Side-chain changes in a minibinder against a DUF4365 protein

The target was a DUF4365 domain-containing protein from Actinomycetes.

Target sequence: MLDARNHQGKFGEDYVRALASAAGLLVYQHDLDQDGVDLGFRLPGRSTGVASPCIEAQIKSWSRGEIKHGVSEWYFNGLNEAQFNRIAGDDFTVPRFLFLVRVPPDNVDYVEFTTEGMLLRHLAYYCSLRLESPIEHPDKKRKRPVRIPVANVLTTRSLLNLVRSVELIARSTA

Starting binder sequence: SVIRDIILMLYIVAMALKIAIKTGGKNPFYAEDGKDLFAQAIKLIKKHPGSKDNKKIKKLIKEVKELLRKLGEDDFLDKLFN

Here is the predicted structure of the unmutated complex.
Amino acid sequence: MLDARNHQGKFGEDYVRALASAAGLLVYQHDLDQDGVDLGFRLPGRSTGVASPCIEAQIKSWSRGEIKHGVSEWYFNGLNEAQFNRIAGDDFTVPRFLFLVRVPPDNVDYVEFTTEGMLLRHLAYYCSLRLESPIEHPDKKRKRPVRIPVANVLTTRSLLNLVRSVELIARSTA
Amino acid sequence: SVIRDIILMLYIVAMALKIAIKTGGKNPFYAEDGKDLFAQAIKLIKKHPGSKDNKKIKKLIKEVKELLRKLGEDDFLDKLFN
């Protein structure tokens, strides 16, 4: 059996894979984990301006966070400074995002079945750290908290829009 | 529970619509995502009859309706609620 940490991480990553499949995106993964991103997402084909645009994401699973009155952001403290630097800044040729998959604390609750199908729990969220500066001397033992808007729900529409926004960025710089 | 899931979805919808209003529509994806999530929350409510009576759900639906009217989405509301 997978240990609890690996089980949680695998479920969160596979949640995003299922979402990408529903959005009509190709998914890729690096053969070696040297660059600190978990998955890439590509819209196949050619469109006006940019053919086959793509994004990359670091995917984190998280069993905390409750909606409370007045809360507009998740406070996520699961990135060390090195991990933060792999997504912070605007100088990546492929845009990078943090995806946060909110999961139940107990893995027996990861999925629910009804006559409508399999419900994967719960929602996922995204944020960009492009406006943040990388940390000069990153310490793998030190955490860098990030704030993730609760309105940034990762859906089939928003995931597709993140990938398609690469076309808009390319047009503005060409 | 289903009730907590509905409340969370409605909170998220309200936050997305507030961003859409605040930005004057410069990021249309918040309004589009908000409408999609709202429709899904209403579908869940219809499938779970006791949820309509929940005070937090009723308050959030009222708030979301007001936000959508500010965005000029009266036709969307009419189609969703008949």
């Amino acid at each position: 059996m997978l240990d609890a940490r690996n089980h949680q991480g695998k479920f969160g990553e596979d949640y995003v894979r299922a979402l990408a499949s529903a959005a009509g995106l190709l998914v890729y993964q690096h053969d070696l984990d040297q660059d600190g991103v978990d998955l890439g997402f590509r819209l196949p084909g050619r469109s006006t301006g940019v053919a086959s645009p793509c994004i990359e994401a670091q995917i984190k699973s998280w069993s905390r966070g409750e909606i409370k009155h007045g809360v507009s952001e998740w406070y996520f403290n699961g990135l060390n400074e090195a991990q933060f630097n792999r997504i912070a800044g605007d100088d990546f040729t492929v845009p990078r995002f943090l995806f946060l998959v909110r999961v139940p604390p107990d893995n027996v609750d990861y999925v629910e079945f009804t006559t409508e199908g399999m419900l994967l729990r719960h929602l996922a969220y995204y944020c960009s750290l492009r406006l943040e500066s990388p940390i000069e001397h990153p310490d793998k033992k030190r955490k860098r908290p990030v704030r993730i808007p609760v309105a940034n729900v990762l859906t089939t529409r928003s995931l597709l829009n993140l990938v398609r926004s690469v076309e808009l960025i390319a047009r503005s710089t060409a | 529970s289903v009730i907590r899931d509905i409340i969370l979805m409605l909170y998220i919808v309200a936050m997305a619509l507030k961003i859409a209003i605040k930005t004057g529509g410069k990021n249309p994806f918040y309004a589009e995502d908000g409408k999609d999530l709202f429709a899904q929350a209403i579908k869940l409510i219809k499938k779970h009859p006791g949820s309509k009576d929940n005070k937090k759900i009723k308050k959030l639906i009222k708030e979301v309706k007001e936000l959508l009217r500010k965005l000029g989405e009266d036709d969307f509301l009419d189609k969703l609620f008949n």

All structures and outcomes described here were computed predictions, and none was measured in an assay.

The first variant, I12T, altered an isoleucine in the binder's first helix that rested against target Y125 and V153. With this change, predicted affinity rose sharply. Threonine kept both contacts, reached target L123 and hydrogen-bonded to Y125, while binder D5 gained a salt bridge to target R121. A branched side chain bearing a hydroxyl probably suited this mostly nonpolar patch because the tyrosine offered a polar partner. I12T was carried forward.

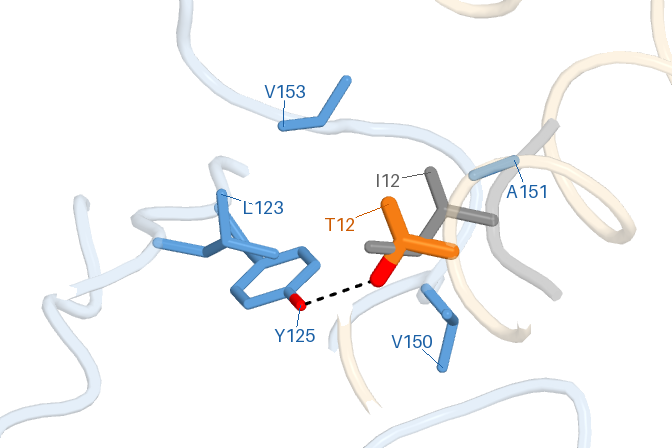
I12T beside target L123, Y125 and V153, with the old side chain gray, the new one orange and target residues blue. In every panel, a dashed line is a polar contact in that particular model; a bond that most other predictions lack is treated as absent in the text.

Y11F removed the hydroxyl from a first-helix tyrosine that touched target I67 and V150 and hydrogen-bonded to the backbone of K68 and V71. The modelled interface was much weaker than in the best design so far. The ring kept its packing, but the hydrogen bonds disappeared, as did contacts made by binder D5 and I7. In this sequence background, the hydroxyl may have helped to position the helix.

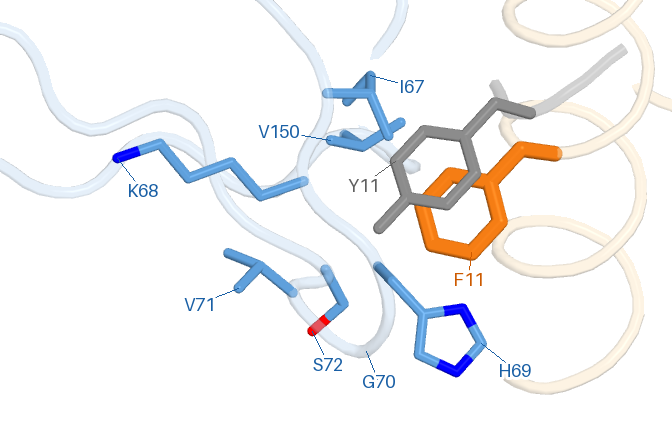
Y11F near target I67, K68, V71 and V150.

The next variant combined L8W, M15F and K47T. Binder L8 sat among target I67, W74, R102 and L123, M15 met target S72, V150 and A151, and K47, in the second helix, grazed target T114. The complex was predicted to be far less stable. No reliable binding position emerged. The two larger aromatic residues may have crowded the first helix, although no change was isolated.

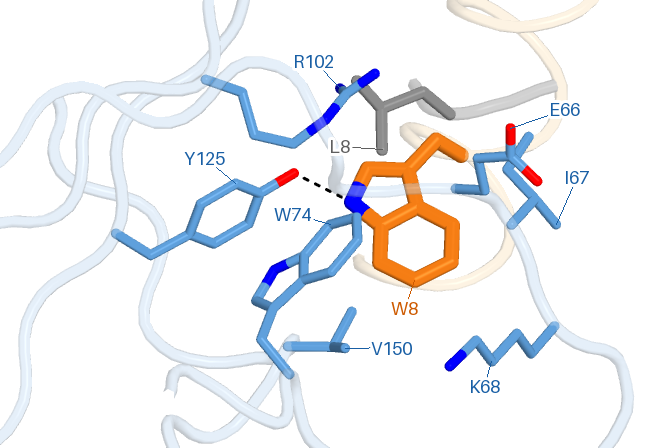
L8W with target I67, W74 and R102.

M15Q was paired with D33N. The methionine lay against target S72, V150 and A151, while D33, in the binder's second helix, hydrogen-bonded to target T155 and formed a salt bridge with R157. The computed verdict was strongly detrimental. The binder could not be placed with confidence, so neutralising the aspartate and putting an amide against a largely nonpolar patch both remained possible causes.

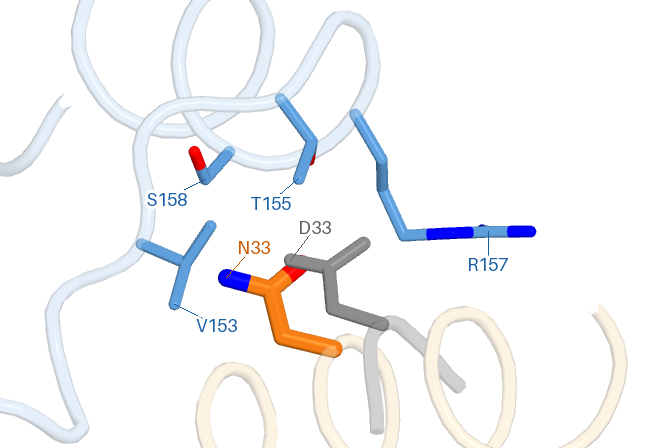
D33N next to target T155 and R157.

F29L and D36S both fell in the second helix, where F29 leaned on target R157 and S158, and D36 formed a salt bridge with R157. With these changes, expected affinity fell steeply. The arrangement of the complex became uncertain. Losing a negative charge beside the arginine may have mattered, but could not be separated from replacing the ring.

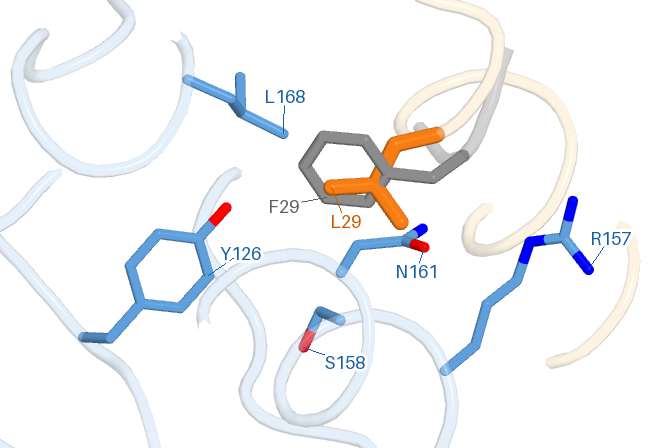
F29L near target R157, S158 and N161.

F29L then appeared with K43P, which replaced a second-helix lysine salt-bridged to target E116. The prediction showed a greatly weakened interface, with no dependable geometry. Proline lacks the backbone amide hydrogen that a helix uses and may have distorted this one, though F29L could also have contributed.

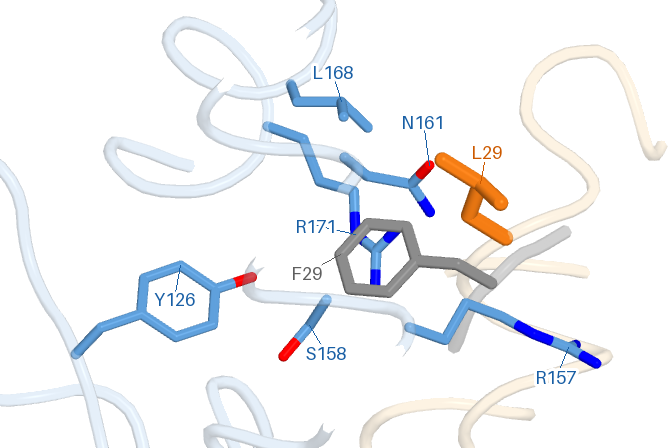
F29L with target Y126, R157 and N161.

Y11L and K43Y replaced the tyrosine bonded to the backbone of target K68 and V71 and the lysine paired with target E116. Following these changes, the modelled complex was much less stable. Its contacts could not be established, but leucine could not reproduce the tyrosine's ring or hydrogen bonds, nor tyrosine the lysine's charge, and any of these losses might have counted.

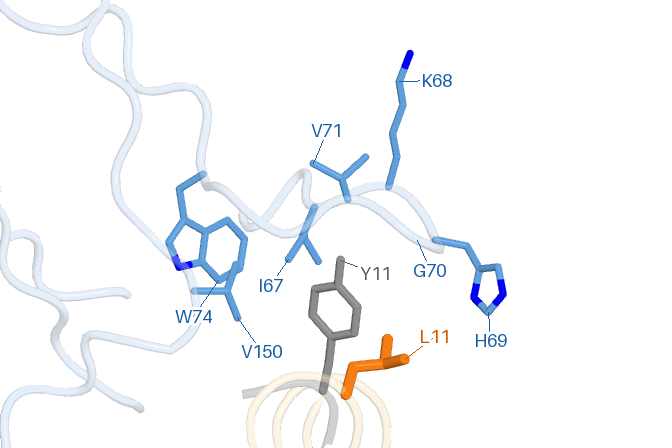
Y11L among target I67, K68, V71 and W74.

M9L altered a first-helix methionine that only brushed target L123. It was predicted to be highly detrimental. Leucine made the same marginal contact, so local packing did not explain the result. Elsewhere, binder R4 lost a hydrogen bond to target G65, and binder D5 lost polar links to target R121 and H122. Other contacts formed, suggesting that the helix had shifted.

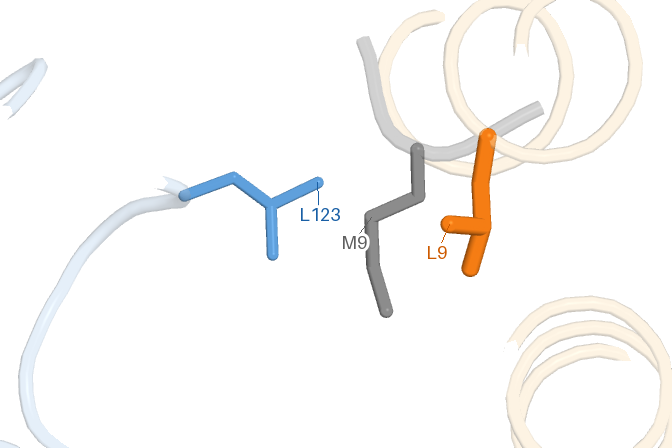
M9L beside target L123.

I7V, F29Y and D36E were made together. Binder I7 touched target I67, F29 lay against target R157 and S158, and D36 paired with R157. Predicted affinity dropped markedly. Although each change was chemically conservative, the binder had no trustworthy placement, and there were no contacts from which to explain the loss.

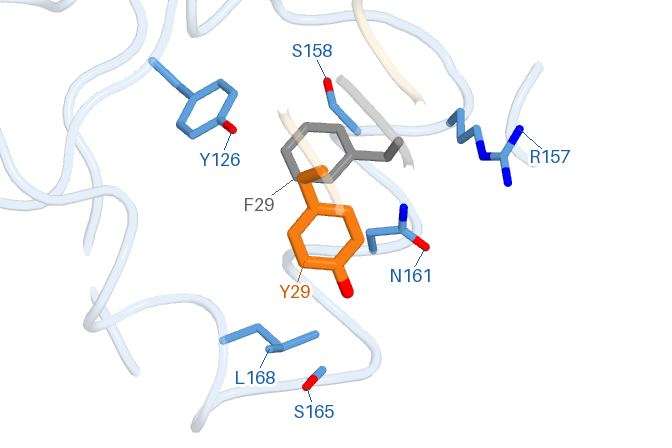
F29Y near target R157, S158 and N161.

Y11W and A16Y enlarged two first-helix residues, the tyrosine lying against target I67 and V150 and an alanine at the edge of target A151. The computed interface was far weaker. No clear binding mode remained, perhaps because the added bulk kept the helix from approaching the target.

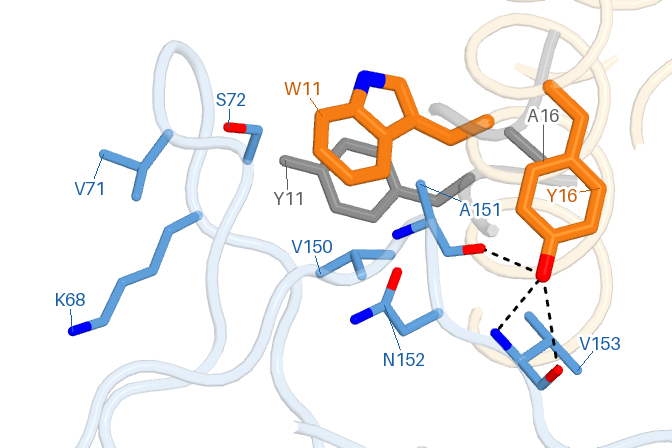
Y11W and A16Y with target K68, V71, V150 and A151.

A16S and F29D put polar groups in place of the alanine near target A151 and the ring against target R157 and S158. The complex was expected to be far less stable, and its geometry was unresolved. Aspartate may have been a poor substitute for nonpolar packing despite the nearby arginine, but the serine's share was unknown.

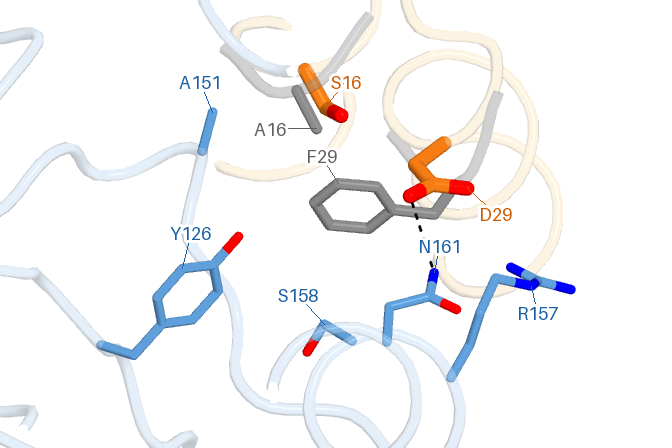
F29D and A16S with target A151, R157 and S158.

A16I came with E32D, which shortened a second-helix glutamate resting on target R157; the alanine had only skimmed target A151. The prediction was strongly unfavorable and gave no reliable contacts. Crowding at binder position 16 and reduced reach at position 32 were both plausible.

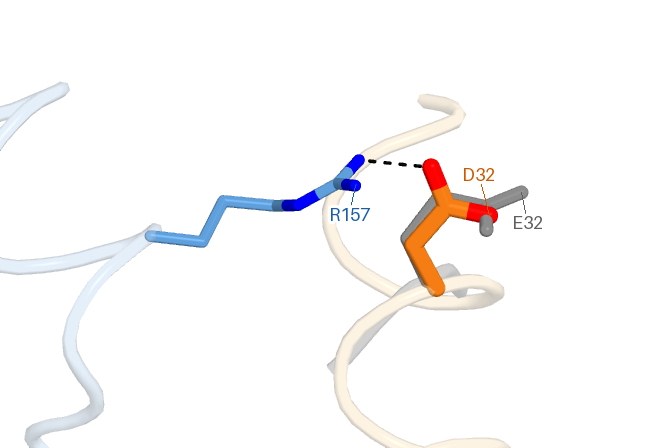
E32D beside target R157.

Y11F was next combined with E32L and D33N. The tyrosine bonded to the backbone of target K68 and V71, both acids met target R157, and D33 also bonded to target T155. Modelled affinity fell far below that of the best design so far, which still carried only I12T. The binder's position was uncertain. Removing two acids near the arginine may have added to the cost seen for Y11F alone.

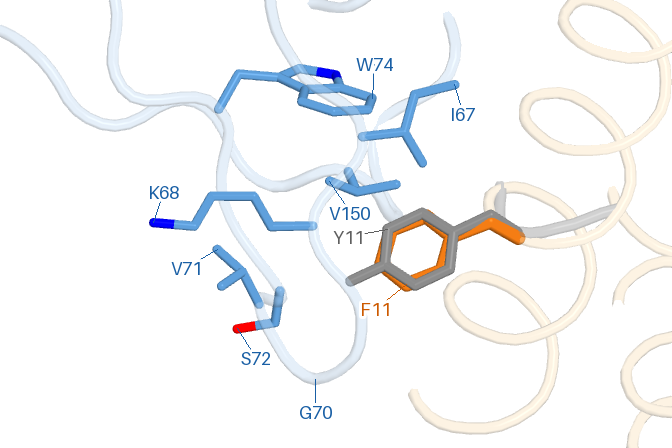
Y11F, with the variant laid onto the earlier design's pose, near target I67, K68 and V71.

Another variant brought together M15A, G24N and F29V. Binder M15 contacted target S72, V150 and A151, G24 lay in a loop without a steady partner, and F29 met target R157 and S158. The predicted interface became much stronger. Alanine retained V150 and A151, valine kept both partners and added target N161, and asparagine made no lasting contact. Binder Y30 gained packing against target N152, while binder K43 lost its salt bridge. Smaller nonpolar residues may have let both helices settle more closely, though no single change could be credited. All three were carried forward.

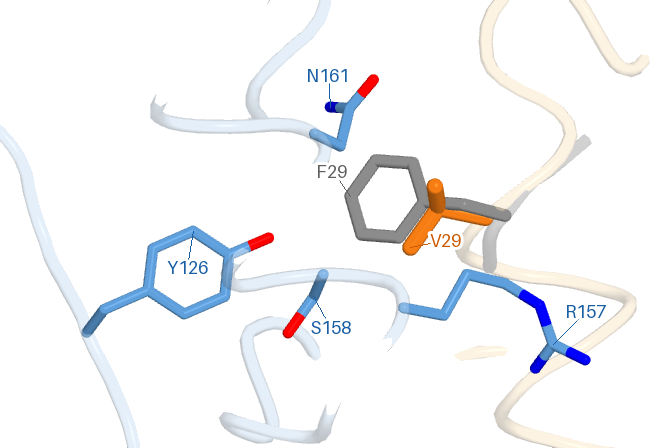
F29V with target R157, S158 and N161.

D5E and K43R preserved charge at both sites. Binder D5 formed a salt bridge with target R121 and touched H122, whereas K43 now had no steady partner. The complex was predicted to be about equally stable. Glutamate still touched H122 but paired with target R102 instead, and the new arginine stayed unengaged. One salt bridge apparently substituted for another, and neither change was kept.

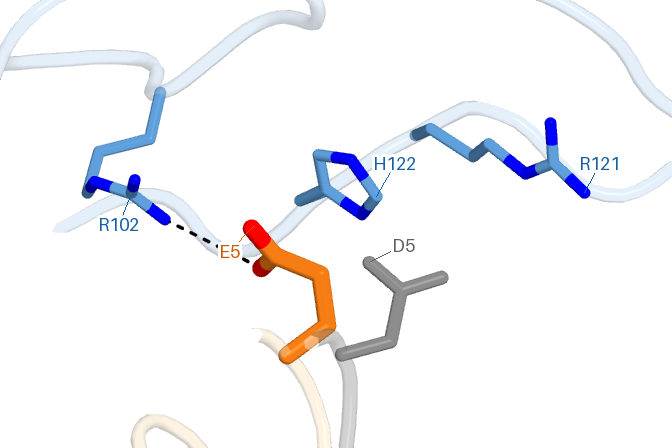
D5E among target R102, R121 and H122.

Y11F was then paired with I19T in the first helix. The tyrosine now lay against target I67, V71, W74 and V150, with its hydrogen bonds intact, and I19 touched target A151. The computed verdict was beneficial. Phenylalanine gave up the hydrogen bonds but kept the packing and extended it to target K68, while threonine stayed against A151. The ring's broader seat in this background may have made the hydroxyl dispensable, or I19T may have supplied the gain. Both changes entered the best design so far.

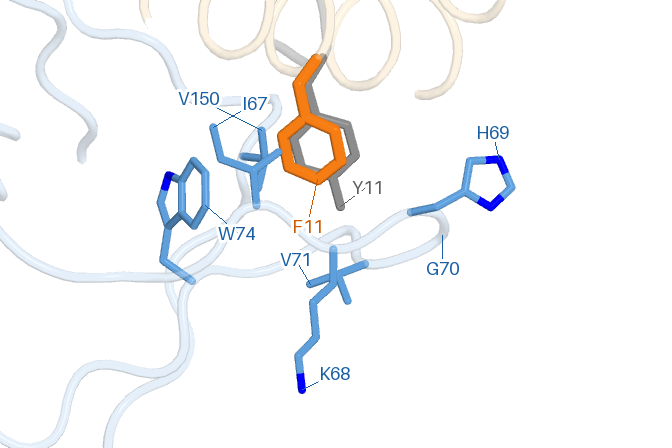
Y11F among target I67, K68, V71, W74 and V150.

L8Y, F11K and N27Q followed. Binder L8 and F11 shared target I67 and W74, with L8 also reaching R102 and L123, and F11 reaching K68, V71 and V150. The binder's loop residue N27 grazed target N161. With these changes, predicted affinity fell. Tyrosine exchanged L123 for target E66, lysine retained only I67 and bonded to its backbone, and glutamine had no steady partner. Reduced coverage of the nonpolar patch was a likely cause.

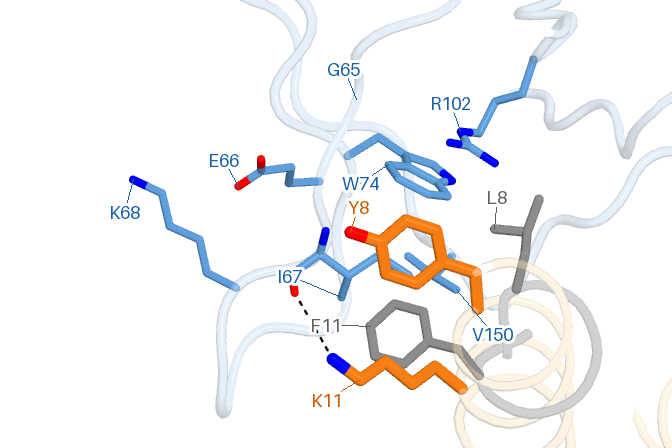
L8Y and F11K near target E66, I67, W74 and V150.

R4E, M9N and Y30F spanned both helices. Binder R4 bonded to the backbone of target G65 close to the like-charged R102, M9 touched target H122, and Y30 lay against target A151 and N152, hydrogen-bonding to the latter. The modelled interface weakened greatly. Glutamate merely brushed target I67, asparagine grazed target L123, and phenylalanine kept only A151. The lost hydrogen bonds and packing may have outweighed any relief of charge repulsion.

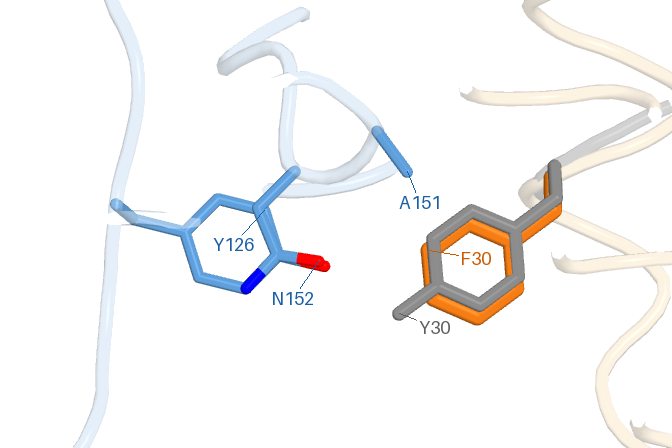
Y30F beside target Y126, A151 and N152.

The best design overall carried Y11F, I12T, A15 in place of methionine, I19T, G24N and F29V. It was predicted to bind far better than the starting design, through a confidently modelled interface.

Final binder sequence: SVIRDIILMLFTVAAALKTAIKTNGKNPVYAEDGKDLFAQAIKLIKKHPGSKDNKKIKKLIKEVKELLRKLGEDDFLDKLFN

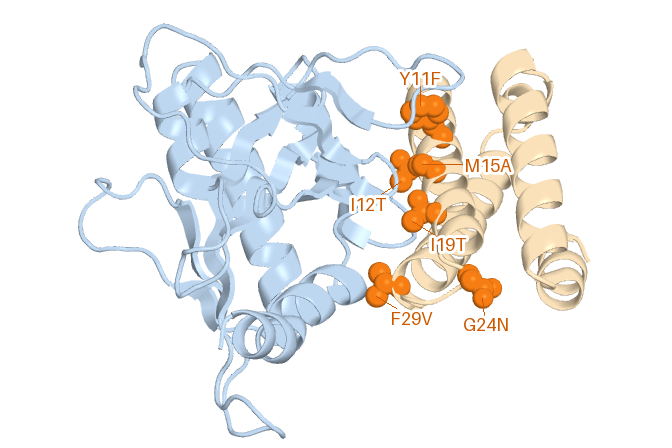
The final complex, with the target pale blue, the binder pale orange and side chains that differ from the start as orange spheres.

The predictions favored a first helix that covered the target's nonpolar surface around I67, W74 and V150 with leucine at binder position 8 and a single aromatic ring at 11. Whether tyrosine or phenylalanine served at 11 depended on the accompanying sequence. Threonine at 12, bonded to target Y125, was the only gain traced to one change. The favored design also kept arginine at 4, methionine at 9 and alanine at 16, along with an acid at 5 facing the target's arginines.

On the second helix, the predictions favored tyrosine at binder position 30, bonded to target N152, and acids at 32, 33 and 36 around target R157. Small nonpolar residues at 15 and 29 did well as part of a combined change. The features to avoid, mostly inferred from variants with several changes, were added bulk at binder positions 8, 11, 15 and 16, a nonaromatic residue at 11, proline within the second helix, and loss of negative charge beside target R157.